Substitutions in an antibody Fv modelled against emfourin

The starting design is an antibody Fv that sits with both chains against emfourin, a protealysin inhibitor from Rhodococcus. All structures and binding outcomes described here are computed predictions, and none is an experimental measurement.

Target sequence: MKVSLGVHGGLAAALAVGRPPLCIDTDDLDDAAAAELGRLVDAAAGSAARASADAEPRPDETNYEITIDRQDRSTVIAATDTTAGDDFIRLRDWISAHGSQ

Starting design: VH: QVQLVQSGAEVKKPGASVKVSCKASGYDFLVYEIHWVRQAPGQRPEWMGWISTYDGVSKYSQKFQDRVNLTRDTSASTVFMELINLRFEDTAIYYCIRDIHIGPWGQGTLVTVSS VL: EIVLTQSPLSLPVTLGQPASISCRSSQDLVNSNGNSLLNWFQQRPGQSPRRLIYKASNRASGVPDRFSGSGSGTDFTLRISRVEAEDIGVYYCMQYLQSPETFGQGTRLEIK

The two are predicted to dock like this:
């Protein structure tokens, strides 16, 4: 499983313009880290599948995209600072702390 | 705890079909794909295909593409492997696996094809 | 597809003695981050395979320290420092660098 975090728009994202996304490949993790990432992905993707995303993003708002790649299949979950749930935030922050460019 | 529980052993005649179930528990069923692998007596494990539990899209080994069908029931957290036009060489233990790297493996389902 | 070749295919051992099993890959198994994506599995009679080693040399949780993996690239070794009766079974290497994931032929470990 590969996960990546892209950051777009907003004032904070303007400071990150031109940076590649942060990436993690579970094939490179030890079992404990892979299990933790798996739990975070389960929670964030599950919450995204049940969410109603009726809110429109604001033009000045930071947009986050988390891409989850598993054996030839890609799933994208997305949120903004106003629409992100707790599960999305936990996964985003974990990728930020452990990911590499 | 993460667990995959498969349906019981089956005895079939050549030309019949078999449908093996695999019930998942202990994790978010929609996040992980399920792989199917079989092992004939005295042989190495052989990959058959996988299914996305999220949208039901499948990928099959070229060897099995014309005879295997994978489906899922998201409300029951269950995947199904159907193998049609059974032959004697299809006698094997069939395993479901959450993520072939990490697992776990199901306990296996013996399918015996005999006349 | 990547072919894995194990040797020996049958390995009779005396209890308490060391054992070594080799796996050779038809292609380099190192990914872009320098990790060799090779697992070792143990299959006891009548059981599903159990993962012993991942990334060529990392022991999976609950695996005794008498099991060790070494090697990188194309040549890999599983070692058992002291064979115990519960170690009887078939051992497989598996690559997960490329789909389809593929297994070696297996090495049957048996008591002399």
């Amino acid at each position: 499983m590969k996960v990546s975090l892209g950051v777009h728009g907003g004032l904070a994202a303007a400071l990150a313009v031109g940076r590649p996304p942060l990436c993690i490949d579970t094939d490179d993790l030890d079992d404990a880290a892979a299990a933790e990432l798996g739990r975070l992905v389960d929670a964030a993707a599950g919450s995204a599948a049940r969410a109603s995303a009726d809110a429109e993003p604001r033009p000045d708002e930071t947009n986050y995209e988390i891409t989850i790649d598993r054996q030839d299949r890609s799933t994208v979950i997305a949120a903004t600072d106003t629409t992100a749930g707790d599960d999305f935030i936990r996964l985003r922050d974990w990728i930020s702390a452990h990911g590499s460019q | 705890q993460v667990q995959l529980v498969q349906s019981g052993a089956e005895v079939k005649k050549p030309g019949a079909s078999v449908k093996v179930s695999c019930k998942a528990s202990g994790y978010d069923f929609l996040v992980y794909e399920i792989h199917w692998v079989r092992q004939a007596p005295g042989q190495r494990p052989e990959w058959m295909g996988w299914i996305s539990t999220y949208d039901g899209v499948s990928k099959y080994s070229q060897k099995f593409q014309d005879r295997v069908n994978l489906t899922r029931d998201t409300s029951a957290s269950t995947v199904f492997m159907e193998l049609i036009n059974l032959r004697f060489e299809d006698t094997a233990i069939y395993y479901c696996i959450r993520d072939i790297h990490i697992g776990p493996w199901g306990q296996g389902t013996l399918v015996t094809v005999s006349s | 597809e990547i072919v894995l070749t194990q040797s020996p295919l049958s390995l009779p051992v005396t209890l308490g003695q060391p054992a070594s099993i080799s796996c050779r890959s038809s292609q380099d198994l190192v990914n872009s981050n320098g990790n060799s994506l090779l697992n070792w599995f143990q299959q006891r009679p009548g059981q599903s395979p159990r993962r012993l080693i991942y990334k060529a040399s990392n022991r999976a949780s609950g695996v005794p320290d008498r099991f060790s993996g070494s090697g990188s690239g194309t040549d890999f070794t599983l070692r058992i420092s002291r064979v115990e009766a519960e170690d009887i079974g078939v051992y497989y290497c598996m690559q997960y660098l490329q789909s389809p994931e593929t297994f070696g032929q297996g090495t049957r470990l048996e008591i002399k």

Residues are numbered sequentially along each chain, without an antibody numbering scheme. The light chain covers an acidic patch: its L37 and Y96 rest on target D27, its N31, N33, N35 and K55 hydrogen-bond to target D28, and its framework residues R51 and Y54 meet target D31. Heavy-chain CDR-H1 lies against target D42 and R70, while CDR-H2 meets the target loop at D72 and R73. Each variant is made from, and compared with, the best design so far, called the incumbent. Substitutions are carried forward only when a variant replaces it.

1. Light-chain Y to K at position 54 ranks worse than the starting design. This framework tyrosine lies against target D30 and D31 and hydrogen-bonds to the D31 backbone; with lysine, the complex has no reliable placement. A positive charge might seem suited to two aspartates, but it apparently cannot replace the ring and its hydroxyl.

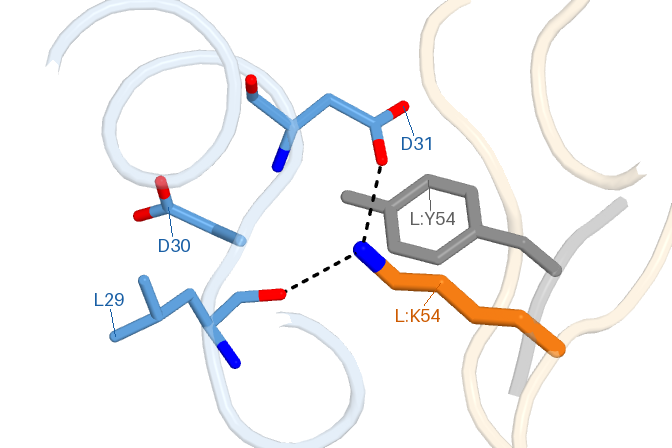
Light-chain Y to K at position 54, with the old side chain in gray, the new one in orange, and target L29, D30 and D31 in blue. In every panel, a dashed line is a polar contact in that particular model; the text counts only contacts that most of the models share.

2. Heavy-chain H to T at position 101 leaves predicted affinity about the same. The CDR-H3 histidine only grazes target D27, and threonine makes no persistent contact. Heavy-chain V31 also loses its packing against target D42, so neither contact seems to contribute much.

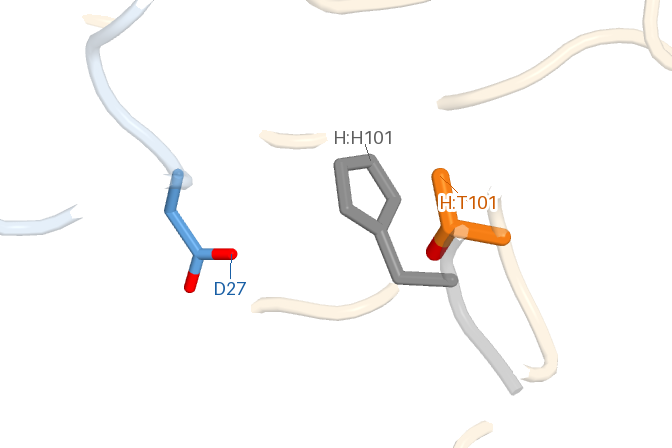
Heavy-chain H to T at position 101, with target D27.

3. With heavy-chain L to F at position 30, the ranking is essentially unchanged. The CDR-H1 leucine brushes target R70, whereas phenylalanine finds no lasting partner. The larger side chain probably has no target surface to cover.

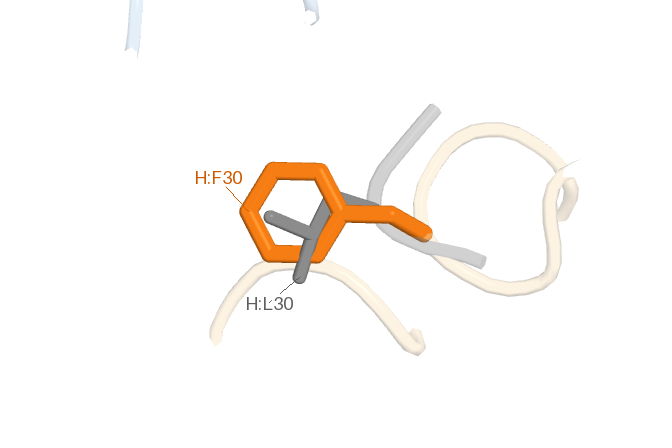
Heavy-chain L to F at position 30, with no target residue near enough to draw.

4. Light-chain L to V at position 37 gives a predicted loss. Leucine in CDR-L1 rests on target D27, and the valine variant cannot be placed with confidence. Valine is also hydrophobic, but it is shorter and branches nearer the backbone, so it may fail to fill the same space.

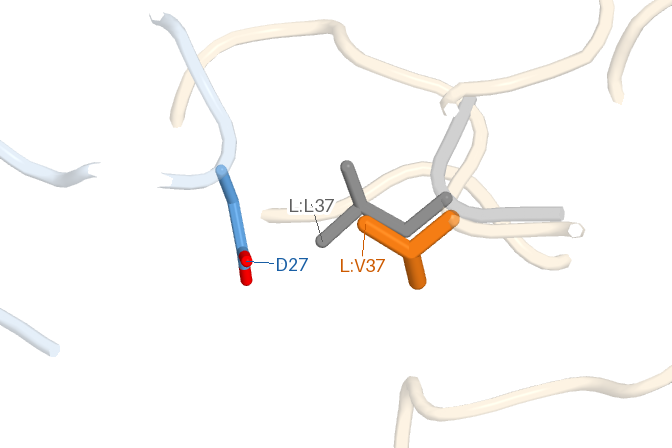
Light-chain L to V at position 37, beside target D27.

5. Light-chain Y to R at position 96 ranks about level with the incumbent. In CDR-L3, packing against target D27 gives way to a salt bridge with it, while heavy-chain V31 loses its packing on target D42. The new charge pair may only offset what is surrendered, and the substitution is not kept.

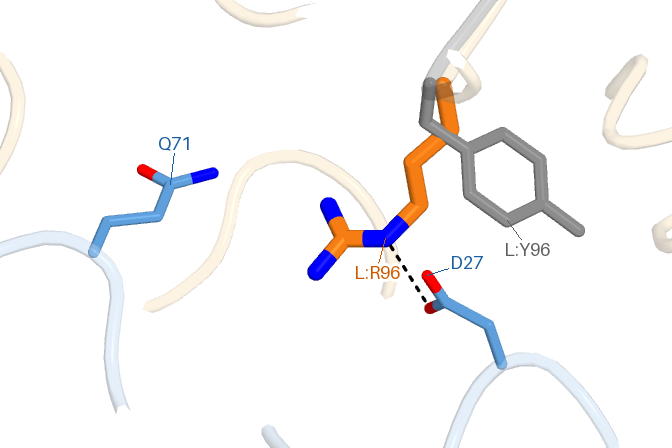
Light-chain Y to R at position 96, with target D27 and Q71.

6. Light-chain N to Y at position 35, together with light-chain E to G at position 101, lowers predicted affinity. N35 in CDR-L1 hydrogen-bonds to target D28, and E101 in CDR-L3 lightly touches target Q71. The variant has no dependable pose. Crowding by tyrosine or loop flexibility from glycine could be responsible, but their effects cannot be separated.

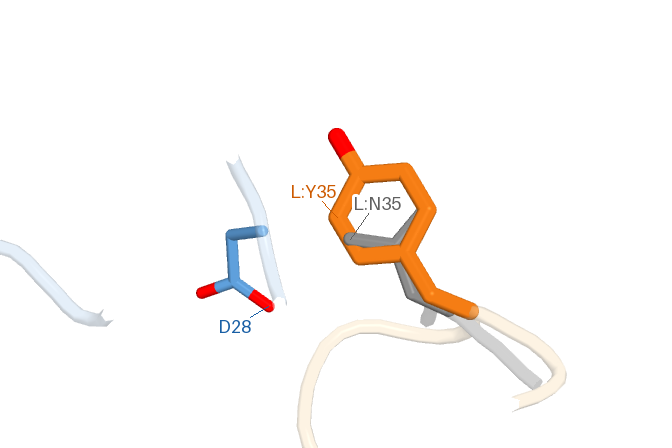
Light-chain N to Y at position 35, near target D28.

7. Heavy-chain D to Y at position 28 and V to I at position 31 together give a large predicted gain. In CDR-H1, the aspartate only skims target D42 and G46; tyrosine makes a backbone hydrogen bond with D42 and lies across A45, G46 and A49 of the target helix. Valine contacts target D42 and R70, whereas isoleucine settles against A45. Elsewhere, heavy-chain L30 gains a backbone hydrogen bond to target R73, and target R70 gains packing from heavy-chain Y32 and a salt bridge from heavy-chain E33. The small helix residues plausibly offer a flat surface for larger nonpolar groups, and removing an acid near target D42 may also help. Neither substitution can be credited alone, and both enter the new incumbent.

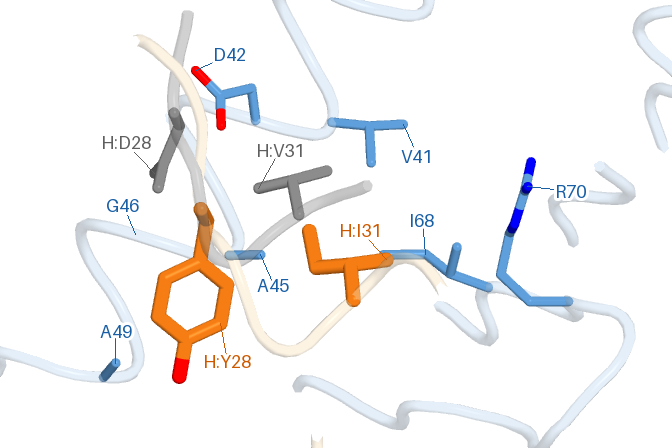
Heavy-chain D to Y at position 28 and V to I at position 31, with target residues including D42, A45, G46, A49 and R70.

8. Heavy-chain E to P at position 33, combined with heavy-chain Y to V at position 54, ranks worse. E33 in CDR-H1 lies along target R70, Q71 and D72 and pairs with the charge of R70, while Y54 in CDR-H2 rests on target R73. The variant adopts another pose, with proline making no stable contact and valine meeting target R19. Losing the hold on this loop probably outweighs any relief of repulsion between heavy-chain E33 and target D72.

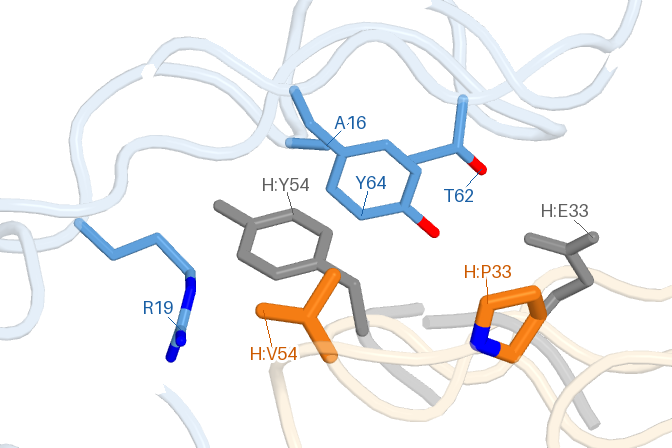
Heavy-chain E to P at position 33 and Y to V at position 54, with the earlier binder overlaid on the new pose near target A16, R19, T62 and Y64.

9. With heavy-chain Y to N at position 27, predicted affinity is much lower. The tyrosine has only marginal contact with target D42, yet the variant cannot be positioned reliably. Direct contacts do not explain so large a loss; the ring may support the shape of CDR-H1.

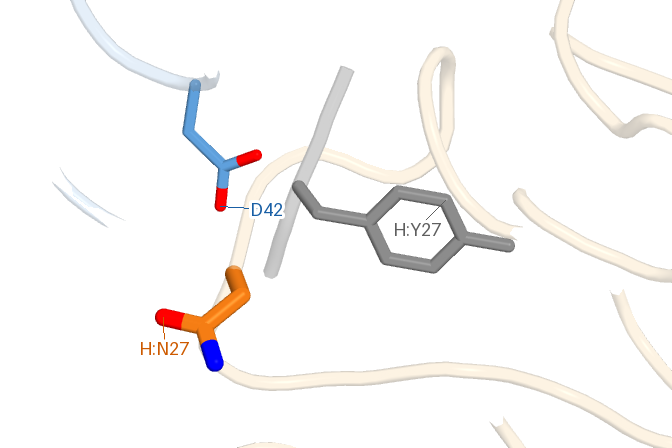
Heavy-chain Y to N at position 27, with target D42.

10. Light-chain S to R at position 99 raises predicted affinity. The CDR-L3 serine hydrogen-bonds to target Q71, whereas arginine packs against Q71 and forms a salt bridge with target D27. Heavy-chain I31 also gains contact with target T75. Unlike arginine at light-chain position 96, this one reaches D27 with Y96 still in place, which may explain the different result. The variant becomes the incumbent.

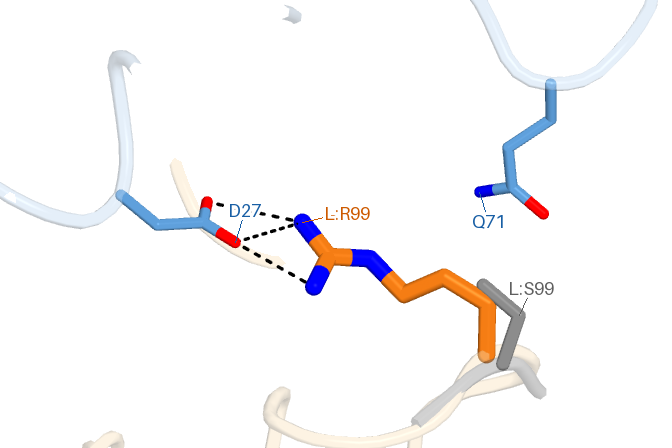
Light-chain S to R at position 99, with target D27 and Q71.

11. Heavy-chain W to N at position 50 brings a large predicted loss. The CDR-H2 tryptophan presses against target D72, while asparagine scarcely reaches Q71 and D72. Heavy-chain E33 and D99 both lose their salt bridges to target R70, although heavy-chain Y32 gains contact with target M1. The broad indole ring likely helps seat the target loop where those charges can pair.

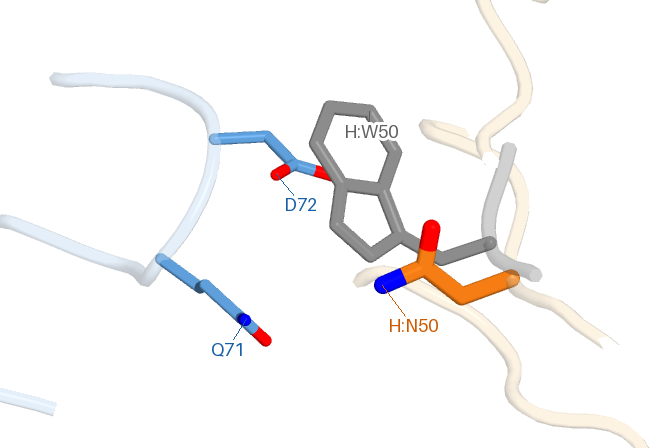
Heavy-chain W to N at position 50, beside target Q71 and D72.

12. Heavy-chain Y to L at position 32, paired with light-chain Y to F at position 54, ranks far worse. The heavy-chain tyrosine lies against target R70, and the light-chain tyrosine against target D30 and D31. The pose changes, bringing leucine to target R92 and phenylalanine to target D86. Leucine lacks a flat ring to lay against arginine, and phenylalanine lacks a hydroxyl to offer the D31 backbone; either or both could matter.

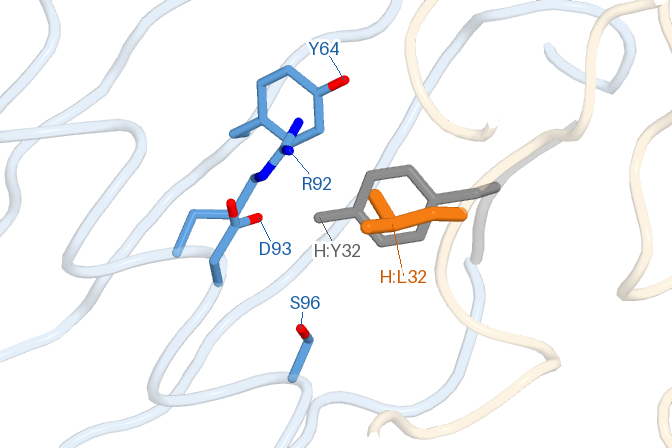
Heavy-chain Y to L at position 32, with the earlier binder overlaid on the new pose near target Y64, R92, D93 and S96.

13. For light-chain N to H at position 31, predicted affinity is lower. The CDR-L1 asparagine hydrogen-bonds to target D28. In the variant's altered pose, histidine instead bonds to target T82 and the backbone of target E56. The bulkier ring may fit poorly into the polar network around D28.

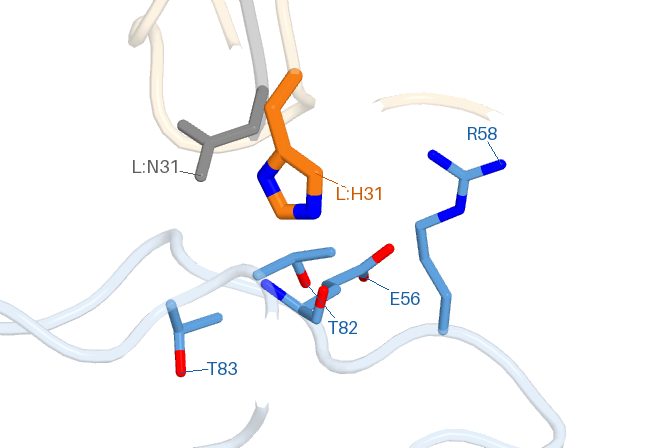
Light-chain N to H at position 31, with the earlier binder overlaid on the new pose near target E56, R58, T82 and T83.

14. Heavy-chain I to L at position 102 ranks better. The CDR-H3 isoleucine has no consistent target contact, and leucine just reaches target T26 and A34. Heavy-chain Y32 gains packing on target M1, and heavy-chain R98 gains a backbone hydrogen bond to target R70. Since leucine's own contacts are faint, the benefit may come from the shifted branch letting neighboring residues settle. This substitution is carried forward.

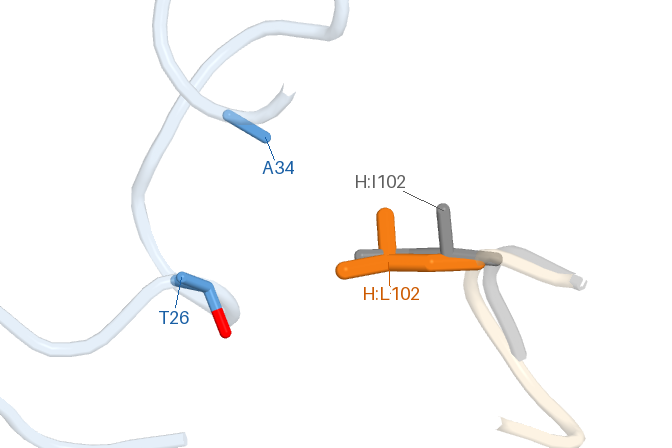
Heavy-chain I to L at position 102, with target T26 and A34.

15. Light-chain Y to K at position 54, now made in the current incumbent, gives a large predicted loss. As in variant 1, replacing the tyrosine that covers target D30 and D31 and bonds to the D31 backbone leaves no trustworthy pose. The contacts acquired elsewhere apparently do not make it dispensable.

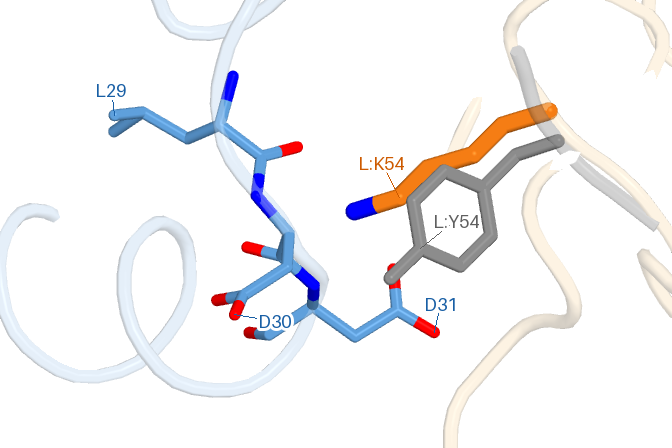
Light-chain Y to K at position 54, with the variant overlaid on the earlier design's pose near target L29, D30 and D31.

16. With heavy-chain Y to T at position 32 and light-chain N to D at position 31, predicted affinity is far lower. The tyrosine contacts target M1 and R70, and the asparagine hydrogen-bonds to target D28. The Fv moves to a different pose, where threonine grazes target Y64 and R92 and aspartate has no regular partner. Lost aromatic packing and repulsion from the acidic patch are both plausible causes.

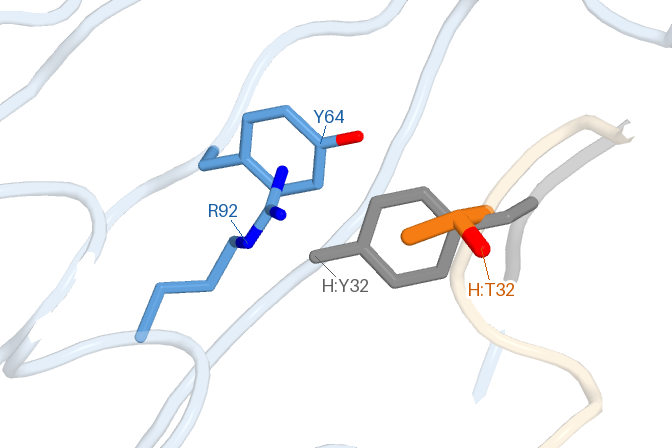
Heavy-chain Y to T at position 32, with the earlier binder overlaid on the new pose near target Y64 and R92.

17. Heavy-chain Y to R at position 54 makes no appreciable difference to the ranking. Packing on target R73 is exchanged for a hydrogen bond to target T75. Heavy-chain D55 and V57 take up R73 through a salt bridge and packing, while heavy-chain L30 loses its backbone bond to it. Heavy-chain E33 leaves target D72 and hydrogen-bonds to target Q71. These exchanges appear to cancel, and the incumbent stays.

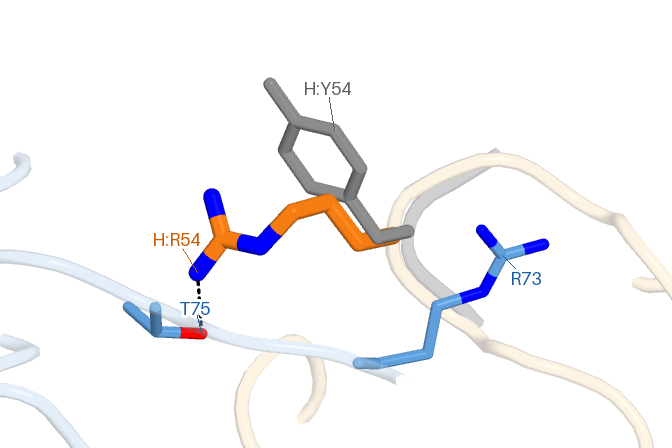
Heavy-chain Y to R at position 54, with target R73 and T75.

18. Heavy-chain E to G at position 33, with light-chain K to N at position 55, ranks far worse. The glutamate forms a salt bridge with target R70, and the CDR-L2 lysine lies against target D28 and bonds to its backbone. In the resulting new pose, glycine only brushes target T62, and asparagine target A84 and I89. The pair removes complementary charge from both chains, which may explain the loss, though the share of each is unknown.

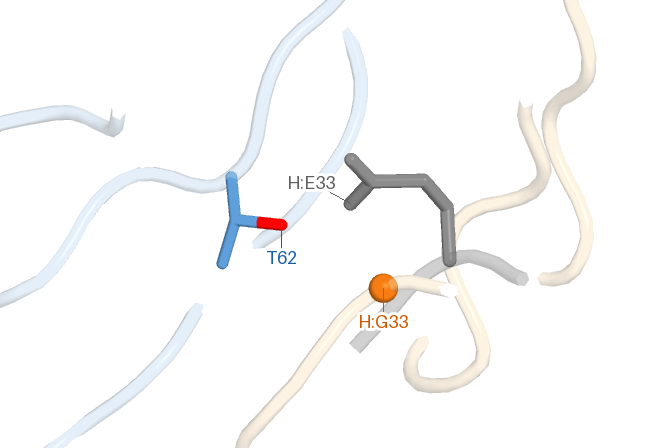
Heavy-chain E to G at position 33, with the earlier binder overlaid on the new pose near target T62.

The best design overall is variant 14, which ranks far better than the start and has a confidently predicted interface. It carries heavy-chain D to Y at position 28, V to I at position 31 and I to L at position 102, plus light-chain S to R at position 99.

Final design: VH: QVQLVQSGAEVKKPGASVKVSCKASGYYFLIYEIHWVRQAPGQRPEWMGWISTYDGVSKYSQKFQDRVNLTRDTSASTVFMELINLRFEDTAIYYCIRDIHLGPWGQGTLVTVSS VL: EIVLTQSPLSLPVTLGQPASISCRSSQDLVNSNGNSLLNWFQQRPGQSPRRLIYKASNRASGVPDRFSGSGSGTDFTLRISRVEAEDIGVYYCMQYLQRPETFGQGTRLEIK

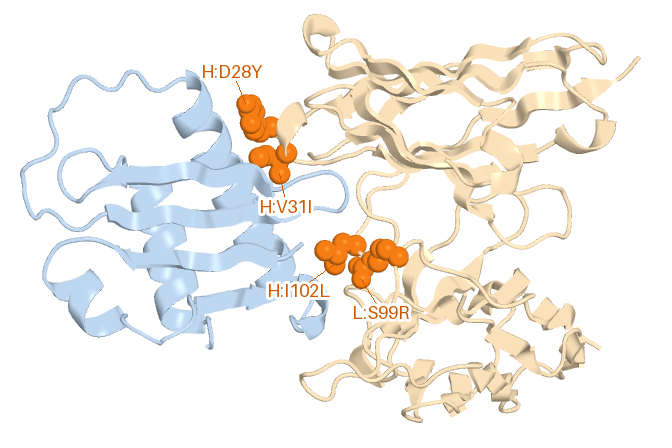
The final complex, with the target in pale blue, the binder in pale orange, and side chains that differ from the start as orange spheres.

The predictions favor a binder that matches three target surfaces. The helix face at A45, G46 and A49 suits aromatic and aliphatic bulk, supplied jointly by heavy-chain Y28 and I31. The loop from R70 to R73 suits aromatic packing from heavy-chain Y32 and W50, with acids at heavy-chain positions 33 and 99 to pair with R70. The acidic patch from D27 to D31 suits light-chain hydrogen-bond donors (N31, N33 and N35), positive charges (R51, K55 and R99) and close packing (L37, Y54 and Y96). At the margins, the predictions prefer tyrosine at heavy-chain position 27 and leucine at 102.

Heavy-chain positions 30, 54 and 101 and light-chain position 96 tolerate the substitutions tried, without benefit. The predictions disfavor shrinking heavy-chain Y27 or W50 or light-chain L37, and placing histidine at light-chain position 31. Replacing heavy-chain Y32 or E33 also looks unfavorable, although that evidence comes only from paired substitutions. Added positive charge is favored where it preserves existing packing, as at light-chain position 99, and disfavored where it displaces the ring of light-chain Y54.